# Interface variants of a minibinder against a CHAP domain-containing protein

The starting design is a helical minibinder of 70 residues that rests against a largely loop-built surface of its target, a CHAP domain-containing protein from Gammaproteobacteria. All structures and outcomes described here are computed predictions, and none comes from an experiment.

Target sequence: MKETQKAILNVASKEVGKQEIPKGSNWGVHVQGYLKSVGITFPAAWCAAFVYWVLKQAELHKPVPRTGGVLRMWRETPAIHRVVDPQPGDVFIMDYGKGLGHTGFIERVEGTKLFTIEGNTNNEGSREGYEVARRVRERSKCVGFLRFW

Starting design: DPLAIVVDEAFVKSPEFRKFLRFIIRYVEVGDMPEPSPEEQELMAVLYLKMMKELGVERVKEIVKEVFNE

Here is the predicted structure of the unmutated complex.
Amino acid sequence: MKETQKAILNVASKEVGKQEIPKGSNWGVHVQGYLKSVGITFPAAWCAAFVYWVLKQAELHKPVPRTGGVLRMWRETPAIHRVVDPQPGDVFIMDYGKGLGHTGFIERVEGTKLFTIEGNTNNEGSREGYEVARRVRERSKCVGFLRFW
Amino acid sequence: DPLAIVVDEAFVKSPEFRKFLRFIIRYVEVGDMPEPSPEEQELMAVLYLKMMKELGVERVKEIVKEVFNE
Repeated sequence: MKETQKAILNVASKEVGKQEIPKGSNWGVHVQGYLKSVGITFPAAWCAAFVYWVLKQAELHKPVPRTGGVLRMWRETPAIHRVVDPQPGDVFIMDYGKGLGHTGFIERVEGTKLFTIEGNTNNEGSREGYEVARRVRERSKCVGFLRFW
Repeated sequence: DPLAIVVDEAFVKSPEFRKFLRFIIRYVEVGDMPEPSPEEQELMAVLYLKMMKELGVERVKEIVKEVFNE
């Protein structure tokens, strides 16, 4: 792996297990840090803010808009960063419809499965968002991928 | 005086509050609204945290989902 791929994944993996305080609040000292990186100073959904924060720690955030909106990040990041075949360190984008989305980092790819590190999710397999956690996602559920390394 | 606001069921059902919350949610989730001012962000932080304290986490999640679907 390139040094920049390693930097992204090292930063993201160190955050695994950090949680909202209290659970369900979209708040707490760690979540506040992620949200502040995109200029949000109130409790809010934070998966895109987590992605921005990680890229900022790795000094790879310049092309990414400062936003908490997943689909805004997808639309407004310059298209040169879009890739078809995901690799470790890439960002996945899911579109849940009605302007809602989800995003995180790809740690590993095995066939149709993406092993991810995500903010505003859980390690229990539900859609409830309260921590930074590793998940397994279907590649076919993603509308696209972004590469900053 | 945001700290003086009483956050109860009547307040969270008010049209003024629900319009403000919808604006915030759409800014954050969809990105189709202008960035809230520093004053609007501070107000949202105060109100959100008061709602969590007075109504509880699960009720706040319900309110957010209701407003987003309006």

Binder helices 2 and 3 gather around target F42, which touches binder I24, V28, Q41, M44 and A45. Binder V28 also makes a backbone-to-backbone hydrogen bond with target G69, and binder Q41 hydrogen-bonds to target G39 and T41. Further along helix 3, Y48, L49 and M52 lie against target P43, W27 and S25, respectively.

On one flank, binder V57 and K61 of helix 4 meet target G24, and the lysine forms a salt bridge with target E128. On the other, binder E29, V30 and F68 cover the target stretch from K98 to L100. Each trial edits the best design so far, called the parent, and is compared with it.

## Helices 2 and 3 and the loop between them

Trial 1 makes the edit I24V in binder helix 2, where the isoleucine rests against target F42. Following this edit, the target is predicted to be bound better than by the parent. The valine still touches target F42, while binder K61 loses its contact with target G24. A subtle difference in fit against the ring may be responsible, but the contacts do not explain the gain. I24V is carried forward.

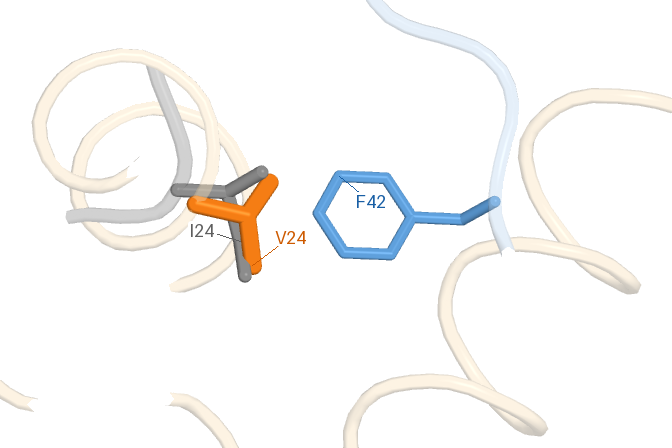
Binder edit I24V beside target F42, with the old side chain in gray, the new one in orange and the target residue in blue. These views use one predicted model apiece and draw its polar contacts as dashes; a bond that most other predictions lack is treated as absent in the text.

Trial 2 places E35Y in the binder loop between helices 2 and 3, where the glutamate only grazes target G39. One would expect this variant to bind far more weakly than the parent. The tyrosine hydrogen-bonds to the backbone of target V38 and leans on target I40, and helix 4 gains contacts with target G24 and S25. These additions do not account for the decline; possibly the loop is better served by a charged, well-solvated residue.

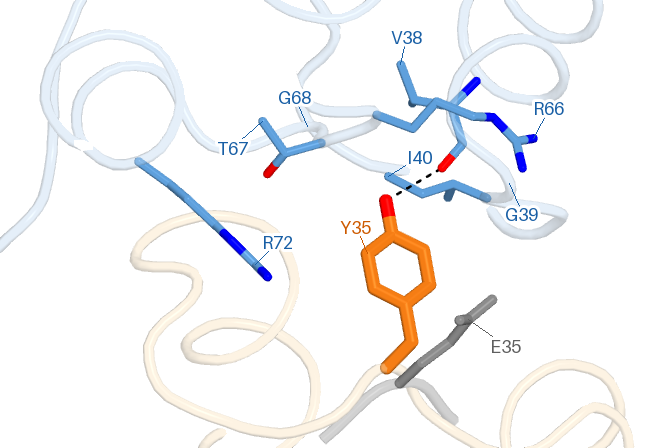
Binder edit E35Y, shown with target V38, G39, I40, R66 and R72.

Trial 3 tests Y48V in helix 3, replacing a ring that lies against target P43. Introducing it greatly decreases the predicted affinity. The valine still touches the proline, but binder V30 loses contact with target G99. A short, β-branched side chain probably covers this site less fully, and it may also suit the helix less well.

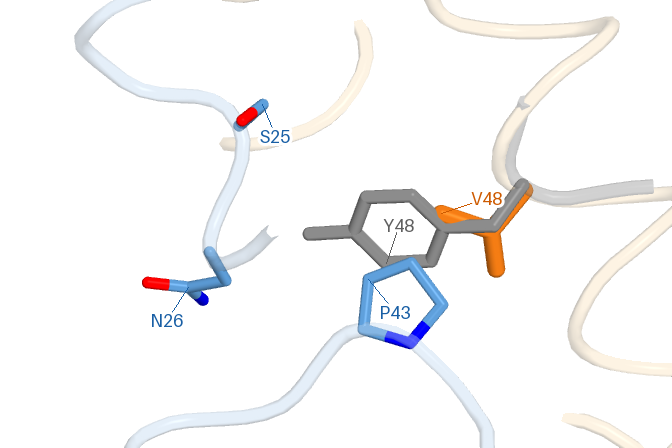
Binder edit Y48V near target S25, N26 and P43.

Trial 4 combines V24I, M44G and M52F. In the parent, V24 and M44 both contact target F42, and M52 contacts target S25. With these edits, affinity is expected to fall sharply. The variant has no reliably modelled position on the target, so its contacts cannot be read. V24I undoes the favorable edit of trial 1 and may contribute, but the shares of the three edits are unknown.

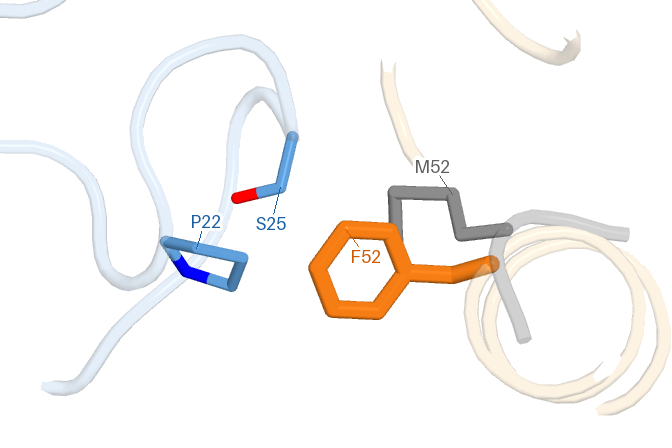
Binder edit M52F beside target P22 and S25.

## The flanks of the interface

Trial 5 brings together E29W, P36M and V57A. Binder E29 in helix 2 lies against target A45 and L100, binder P36 in the loop brushes target F42, and binder V57 meets target G24. Of the parent and this variant, the better predicted binder is by far the parent. No dependable arrangement of the complex emerges. The bulky tryptophan, a loop loosened by losing proline and the smaller side chain in helix 4 are all possible causes.

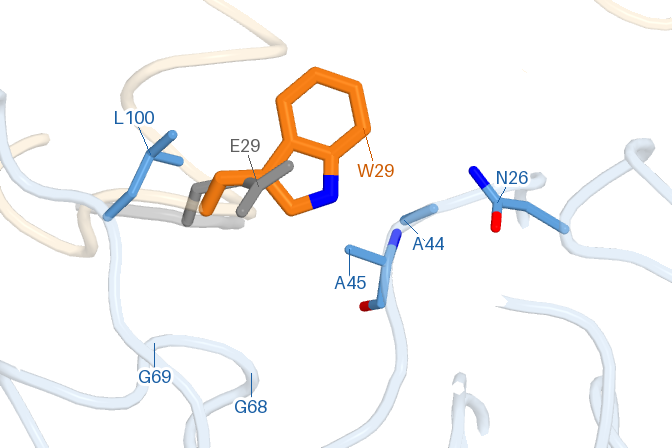
Binder edit E29W among target A44, A45, G68, G69 and L100.

Trial 6 makes G31Y just after helix 2, where the glycine is in marginal contact with target R72. After this edit, the target is predicted to be bound much worse than by the parent. The tyrosine lies against target R72 and R75, and binder K61 regains target G24, but binder V30 loses target G99. Glycine may permit a backbone turn here that a larger residue strains.

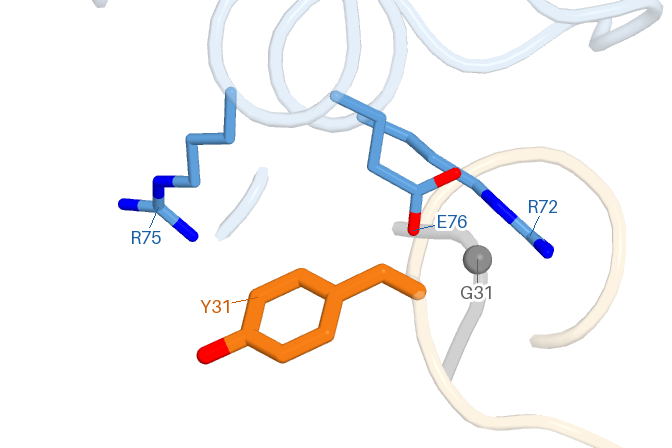
Binder edit G31Y facing target R72, R75 and E76.

Trial 7 tests K61Y in helix 4, at the lysine that forms the salt bridge with target E128. The variant would be expected to bind much more weakly than the parent. The tyrosine finds no lasting contact with the target. Since the edit stands alone, the result suggests that the charge pair helps secure this flank and that a neutral ring cannot replace it.

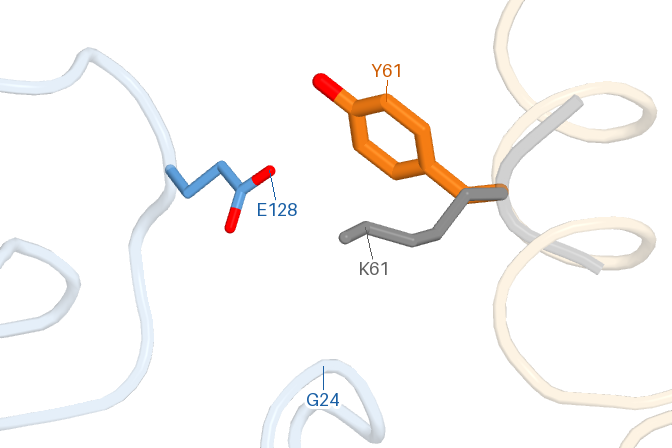
Binder edit K61Y with target G24 and E128.

## The central patch and its neighboring loops

Trial 8 combines Y27V, V28I and Y48L. Binder Y27 touches target I40, and binder Y48 touches target P43. Binder V28 sits among target I40, F42 and A44 while bonding to the backbone of target G69. Introducing the three edits greatly lowers the predicted affinity, and the binder can no longer be placed with confidence. Isoleucine may overfill the valine's site, although the removal of both tyrosines could matter as much.

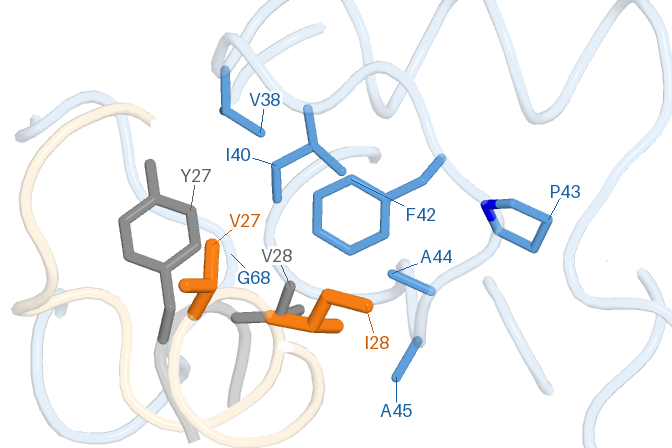
Binder edits V28I and Y27V, with the variant laid onto the parent's pose, near target I40, F42, A44 and G68.

Trial 9 makes A45L in binder helix 3, where the alanine touches target F42. With leucine here, affinity is predicted to increase. The longer side chain keeps target F42 and also reaches target W27, which binder L49 ceases to touch, and binder K61 regains target G24. Leucine probably fills nonpolar space between the aromatic rings that a methyl group leaves open. A45L joins I24V in the parent.

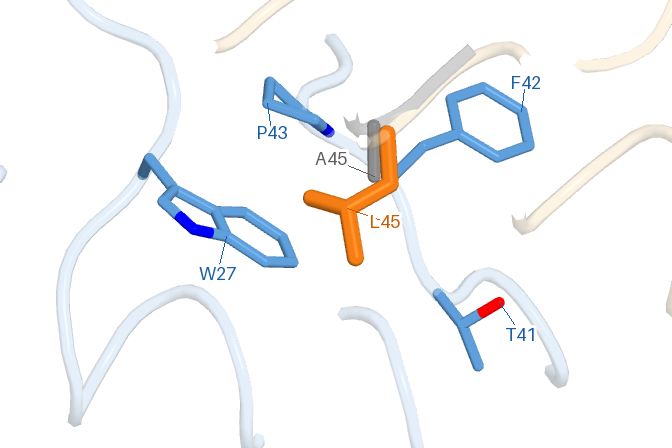
Binder edit A45L among target W27, T41, F42 and P43.

Trial 10 tests V30Y at the end of helix 2, where the valine rests on target G99. Between parent and variant, the stronger predicted binder is the parent. The tyrosine contacts target K98 and G99 and hydrogen-bonds to the backbone of the former, but binder E29 loses target A45. Accommodating the ring may shift the helix end at a cost that outweighs the new bond.

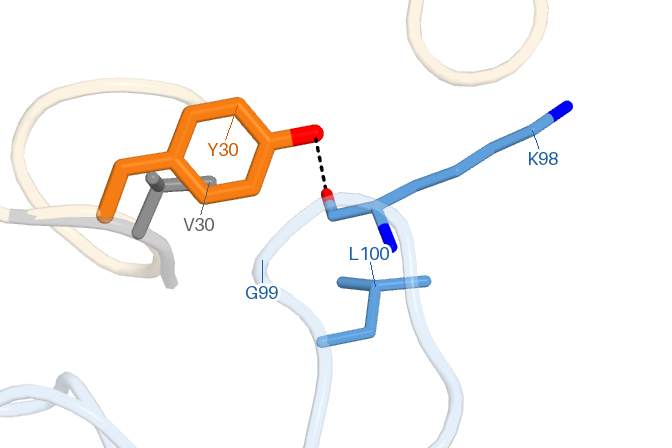
Binder edit V30Y beside target K98, G99 and L100.

Trial 11 makes Y48Q, again at the binder tyrosine that lies on target P43. Following this edit, the target is predicted to be bound about as well as by the parent. The glutamine keeps the proline contact and adds a hydrogen bond to its backbone, while binder F68 gains target K98. Read alongside Y48V, this suggests that reach and a polar tip matter more here than aromaticity. The parent keeps Y48.

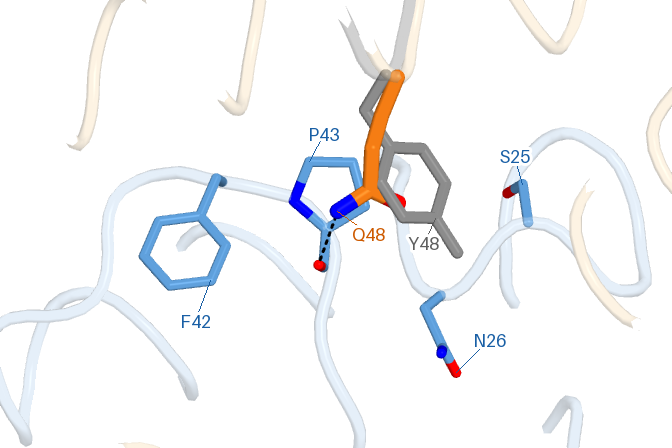
Binder edit Y48Q near target S25, N26, F42 and P43.

Trial 12 combines E29I, V30D and V57D, at binder residues that respectively contact target A45 and L100, target G99, and target G24. One would expect far weaker binding than the parent's. Binder I29 and D57 make only glancing contacts, and binder D30 hydrogen-bonds through its backbone to target R72. Binder Y27 gains a bond to the backbone of target G39 and binder F68 gains target K98, while binder K61 loses target G24. Lost packing on both flanks is a plausible cause, though no single edit is isolated.

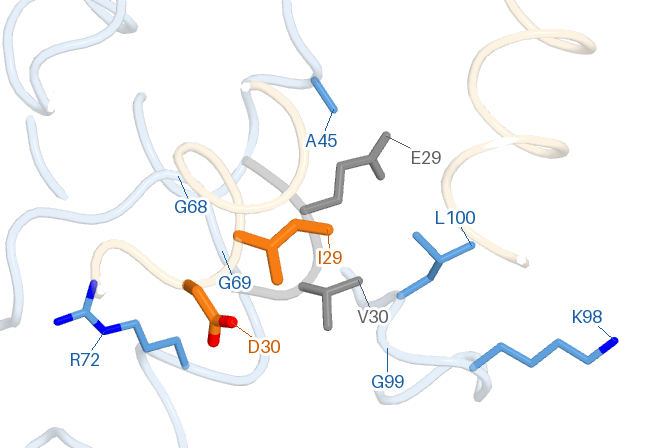
Binder edits E29I and V30D with target A45, G69, R72, G99 and L100.

Trial 13 makes V30Q, G31D and M44L. In the parent, V30 contacts target G99, G31 skims target R72, and M44 contacts target F42. Introducing this set sharply reduces the computed affinity. Binder Q30 keeps target G99 and bonds to the backbone of target K98, binder D31 meets target R72 and forms a salt bridge with target R75, and binder L44 stays on target F42. Binder V28, however, loses a contact with target G68. As with G31Y, replacing the glycine may distort the turn, but the other edits cannot be excluded.

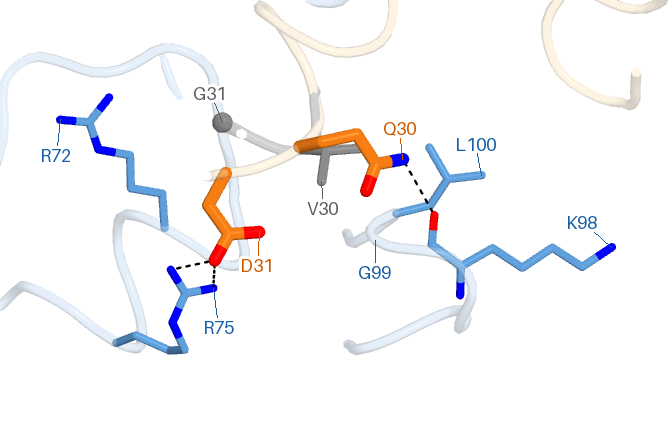
Binder edits V30Q and G31D near target R72, R75, K98 and G99.

Trial 14 combines Y27Q, V28Y and Q41L. Binder Y27 lightly touches target I40 and R72, binder V28 nestles among target I40, F42, A44 and G68, and binder Q41 hydrogen-bonds to target G39 and T41. With these changes, affinity is expected to drop steeply. The modelled placement is too uncertain to assign contacts. Tyrosine is probably too large for the valine's site, and leucine cannot make glutamine's side-chain hydrogen bonds, so either could contribute.

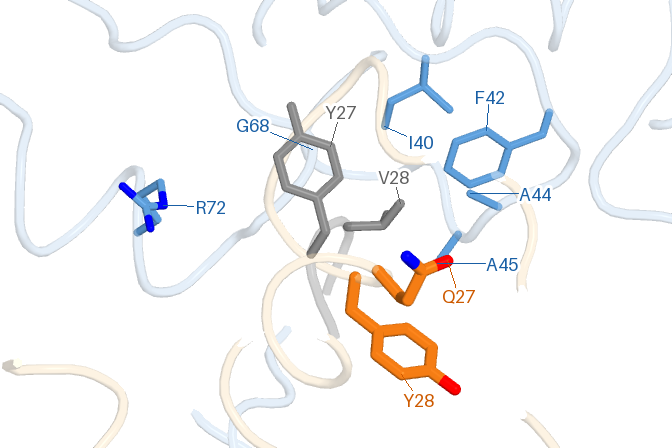
Binder edits V28Y and Y27Q among target I40, F42, A44, G68 and R72.

## The connecting loop and helix 4

Trial 15 applies E35Y to the parent that now carries L45, in which the glutamate still only grazes target G39. Of the two designs, the parent is predicted to be much the better binder. The tyrosine lies against target G39 and hydrogen-bonds to the backbone of target V38 and G39. Again the contacts do not explain the loss, but its recurrence in two parents points to a cost of removing the acid or adding the ring.

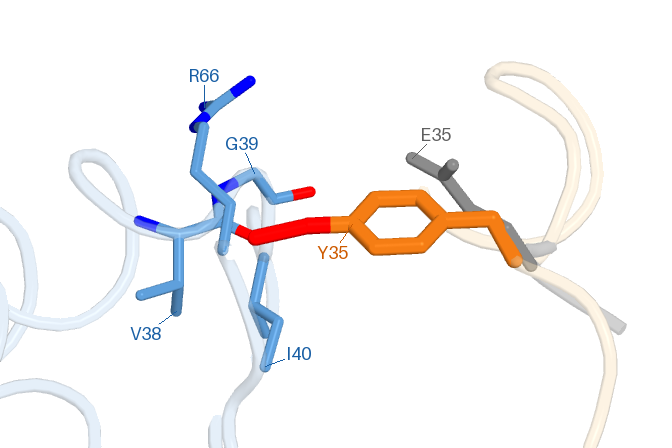
Binder edit E35Y beside target V38, G39, I40 and R66.

Trial 16 tests V57D alone, at the helix 4 valine that rests on target G24. Following this edit, the target is expected to be bound less well than by the parent. The aspartate scarcely reaches target K23 and G24, and binder V28 and E29 lose target G68 and A45, respectively. A carboxylate is costly to strip of water, so it probably settles against this loop less readily than valine does.

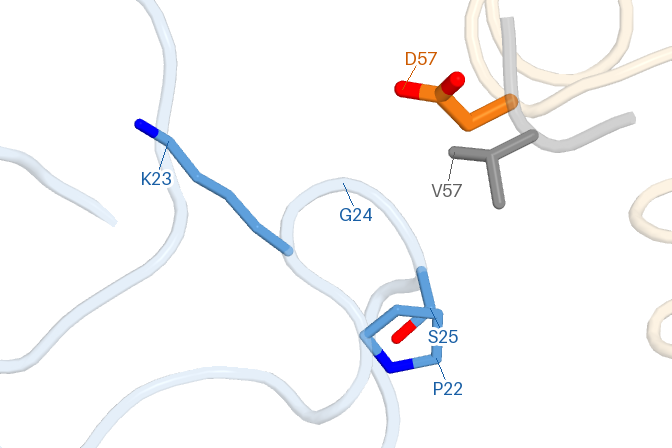
Binder edit V57D next to target P22, K23, G24 and S25.

## The residues around target F42

Trial 17 combines L3N, V24L and M44G. Binder L3, in a loop near the N-terminus, has no persistent target contact, whereas binder V24 and M44 both touch target F42. Introducing these edits increases the predicted affinity. Binder N3 likewise has no lasting contact, L24 stays against the target ring, and G44 hardly meets it. Leucine may fit the ring better once the methionine is gone, but the gain belongs to the set, and M44G also appears in the unfavorable combination of trial 4. All three edits are carried forward.

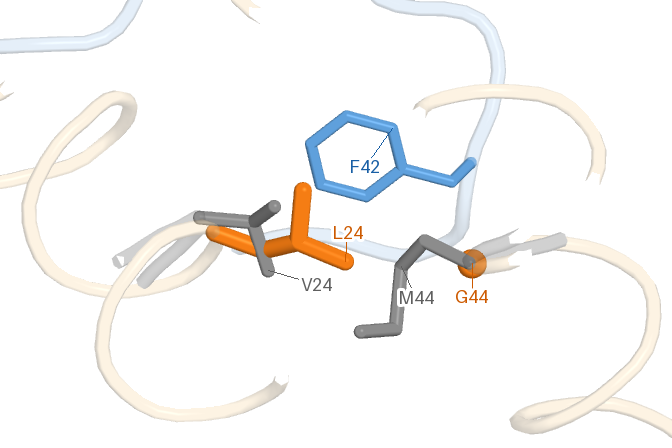
Binder edits V24L and M44G around target F42.

Trial 18 makes G44F in helix 3, where the glycine now only skims target F42. With phenylalanine here, affinity is predicted to decrease. The new ring contacts target F42 and binder Y48 gains a hydrogen bond to the backbone of target S25, but binder Q41 loses its bond to the backbone of target G39. The added bulk may displace the glutamine, which lies about one helical turn away.

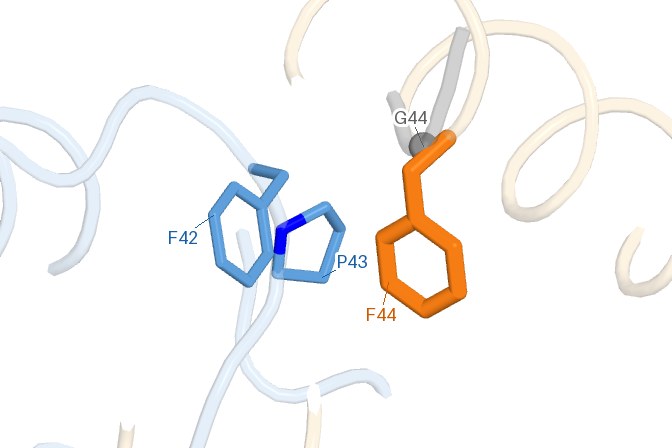
Binder edit G44F beside target F42 and P43.

Trial 19 combines V28F, V30E and Q41F. Binder V28 occupies the site lined by target I40, F42, A44 and G68, binder V30 lies on target G99, and binder Q41 bonds to target G39 and T41. One would expect this variant to bind far more weakly than the parent. No trustworthy bound arrangement is obtained. As in trial 14, crowding at position 28 and lost hydrogen bonds at position 41 are likely causes, though they cannot be separated from each other or from V30E.

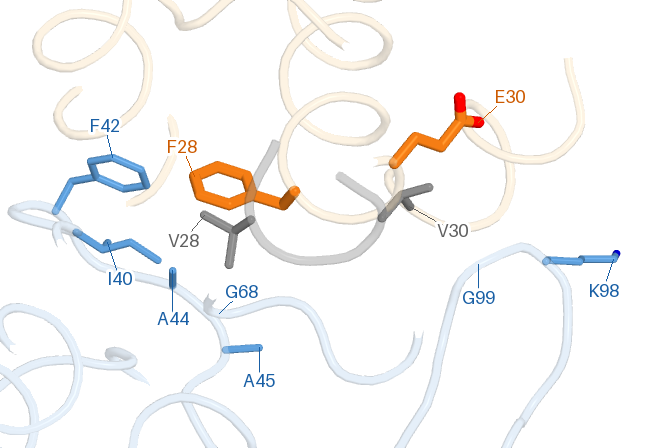
Binder edits V28F and V30E with target I40, F42, A44, G68, K98 and G99.

## The whole interface

The best design overall is the variant from trial 17. It differs from the start by L3N, I24L, M44G and A45L, is predicted to bind far better, and has a confidently modelled interface.

Final design: DPNAIVVDEAFVKSPEFRKFLRFLIRYVEVGDMPEPSPEEQELGLVLYLKMMKELGVERVKEIVKEVFNE

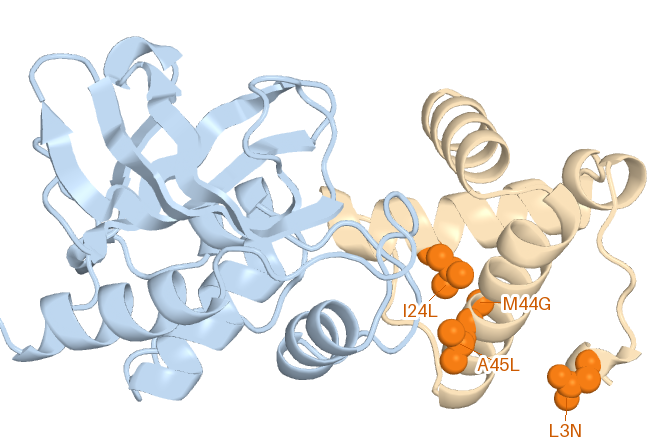
The final complex, with the target in pale blue, the binder in pale orange and the side chains that differ from the start as orange spheres.

The predictions favor a binder that surrounds target F42 with well-fitted aliphatic side chains. Leucine at binder position 45 has direct support from a single edit, and in the final design it spans target W27, F42 and P43. At binder position 24, valine is preferred to isoleucine, and leucine does well together with N3 and G44. Binder V28 supplies compact packing and a backbone bond to target G69, while binder Q41 supplies hydrogen bonds to target G39 and T41. Both appear worth keeping, although they are changed only in combinations.

Around this center, the predictions favor a positive charge at binder position 61 opposite target E128, and small nonpolar residues at binder positions 30 and 57 against target G99 and G24. Binder position 48 accepts tyrosine or glutamine, both long side chains with polar ends, against target P43. Binder E29, M52 and F68 complete the interface, but their individual preferences are untested.

In the binder, the predictions argue against tyrosine at positions 30, 31, 35 and 61, phenylalanine at 44, valine at 48 and aspartate at 57. Several disfavored variants gain hydrogen bonds or a salt bridge, so a new contact is best weighed against the existing packing and backbone geometry that it may disturb.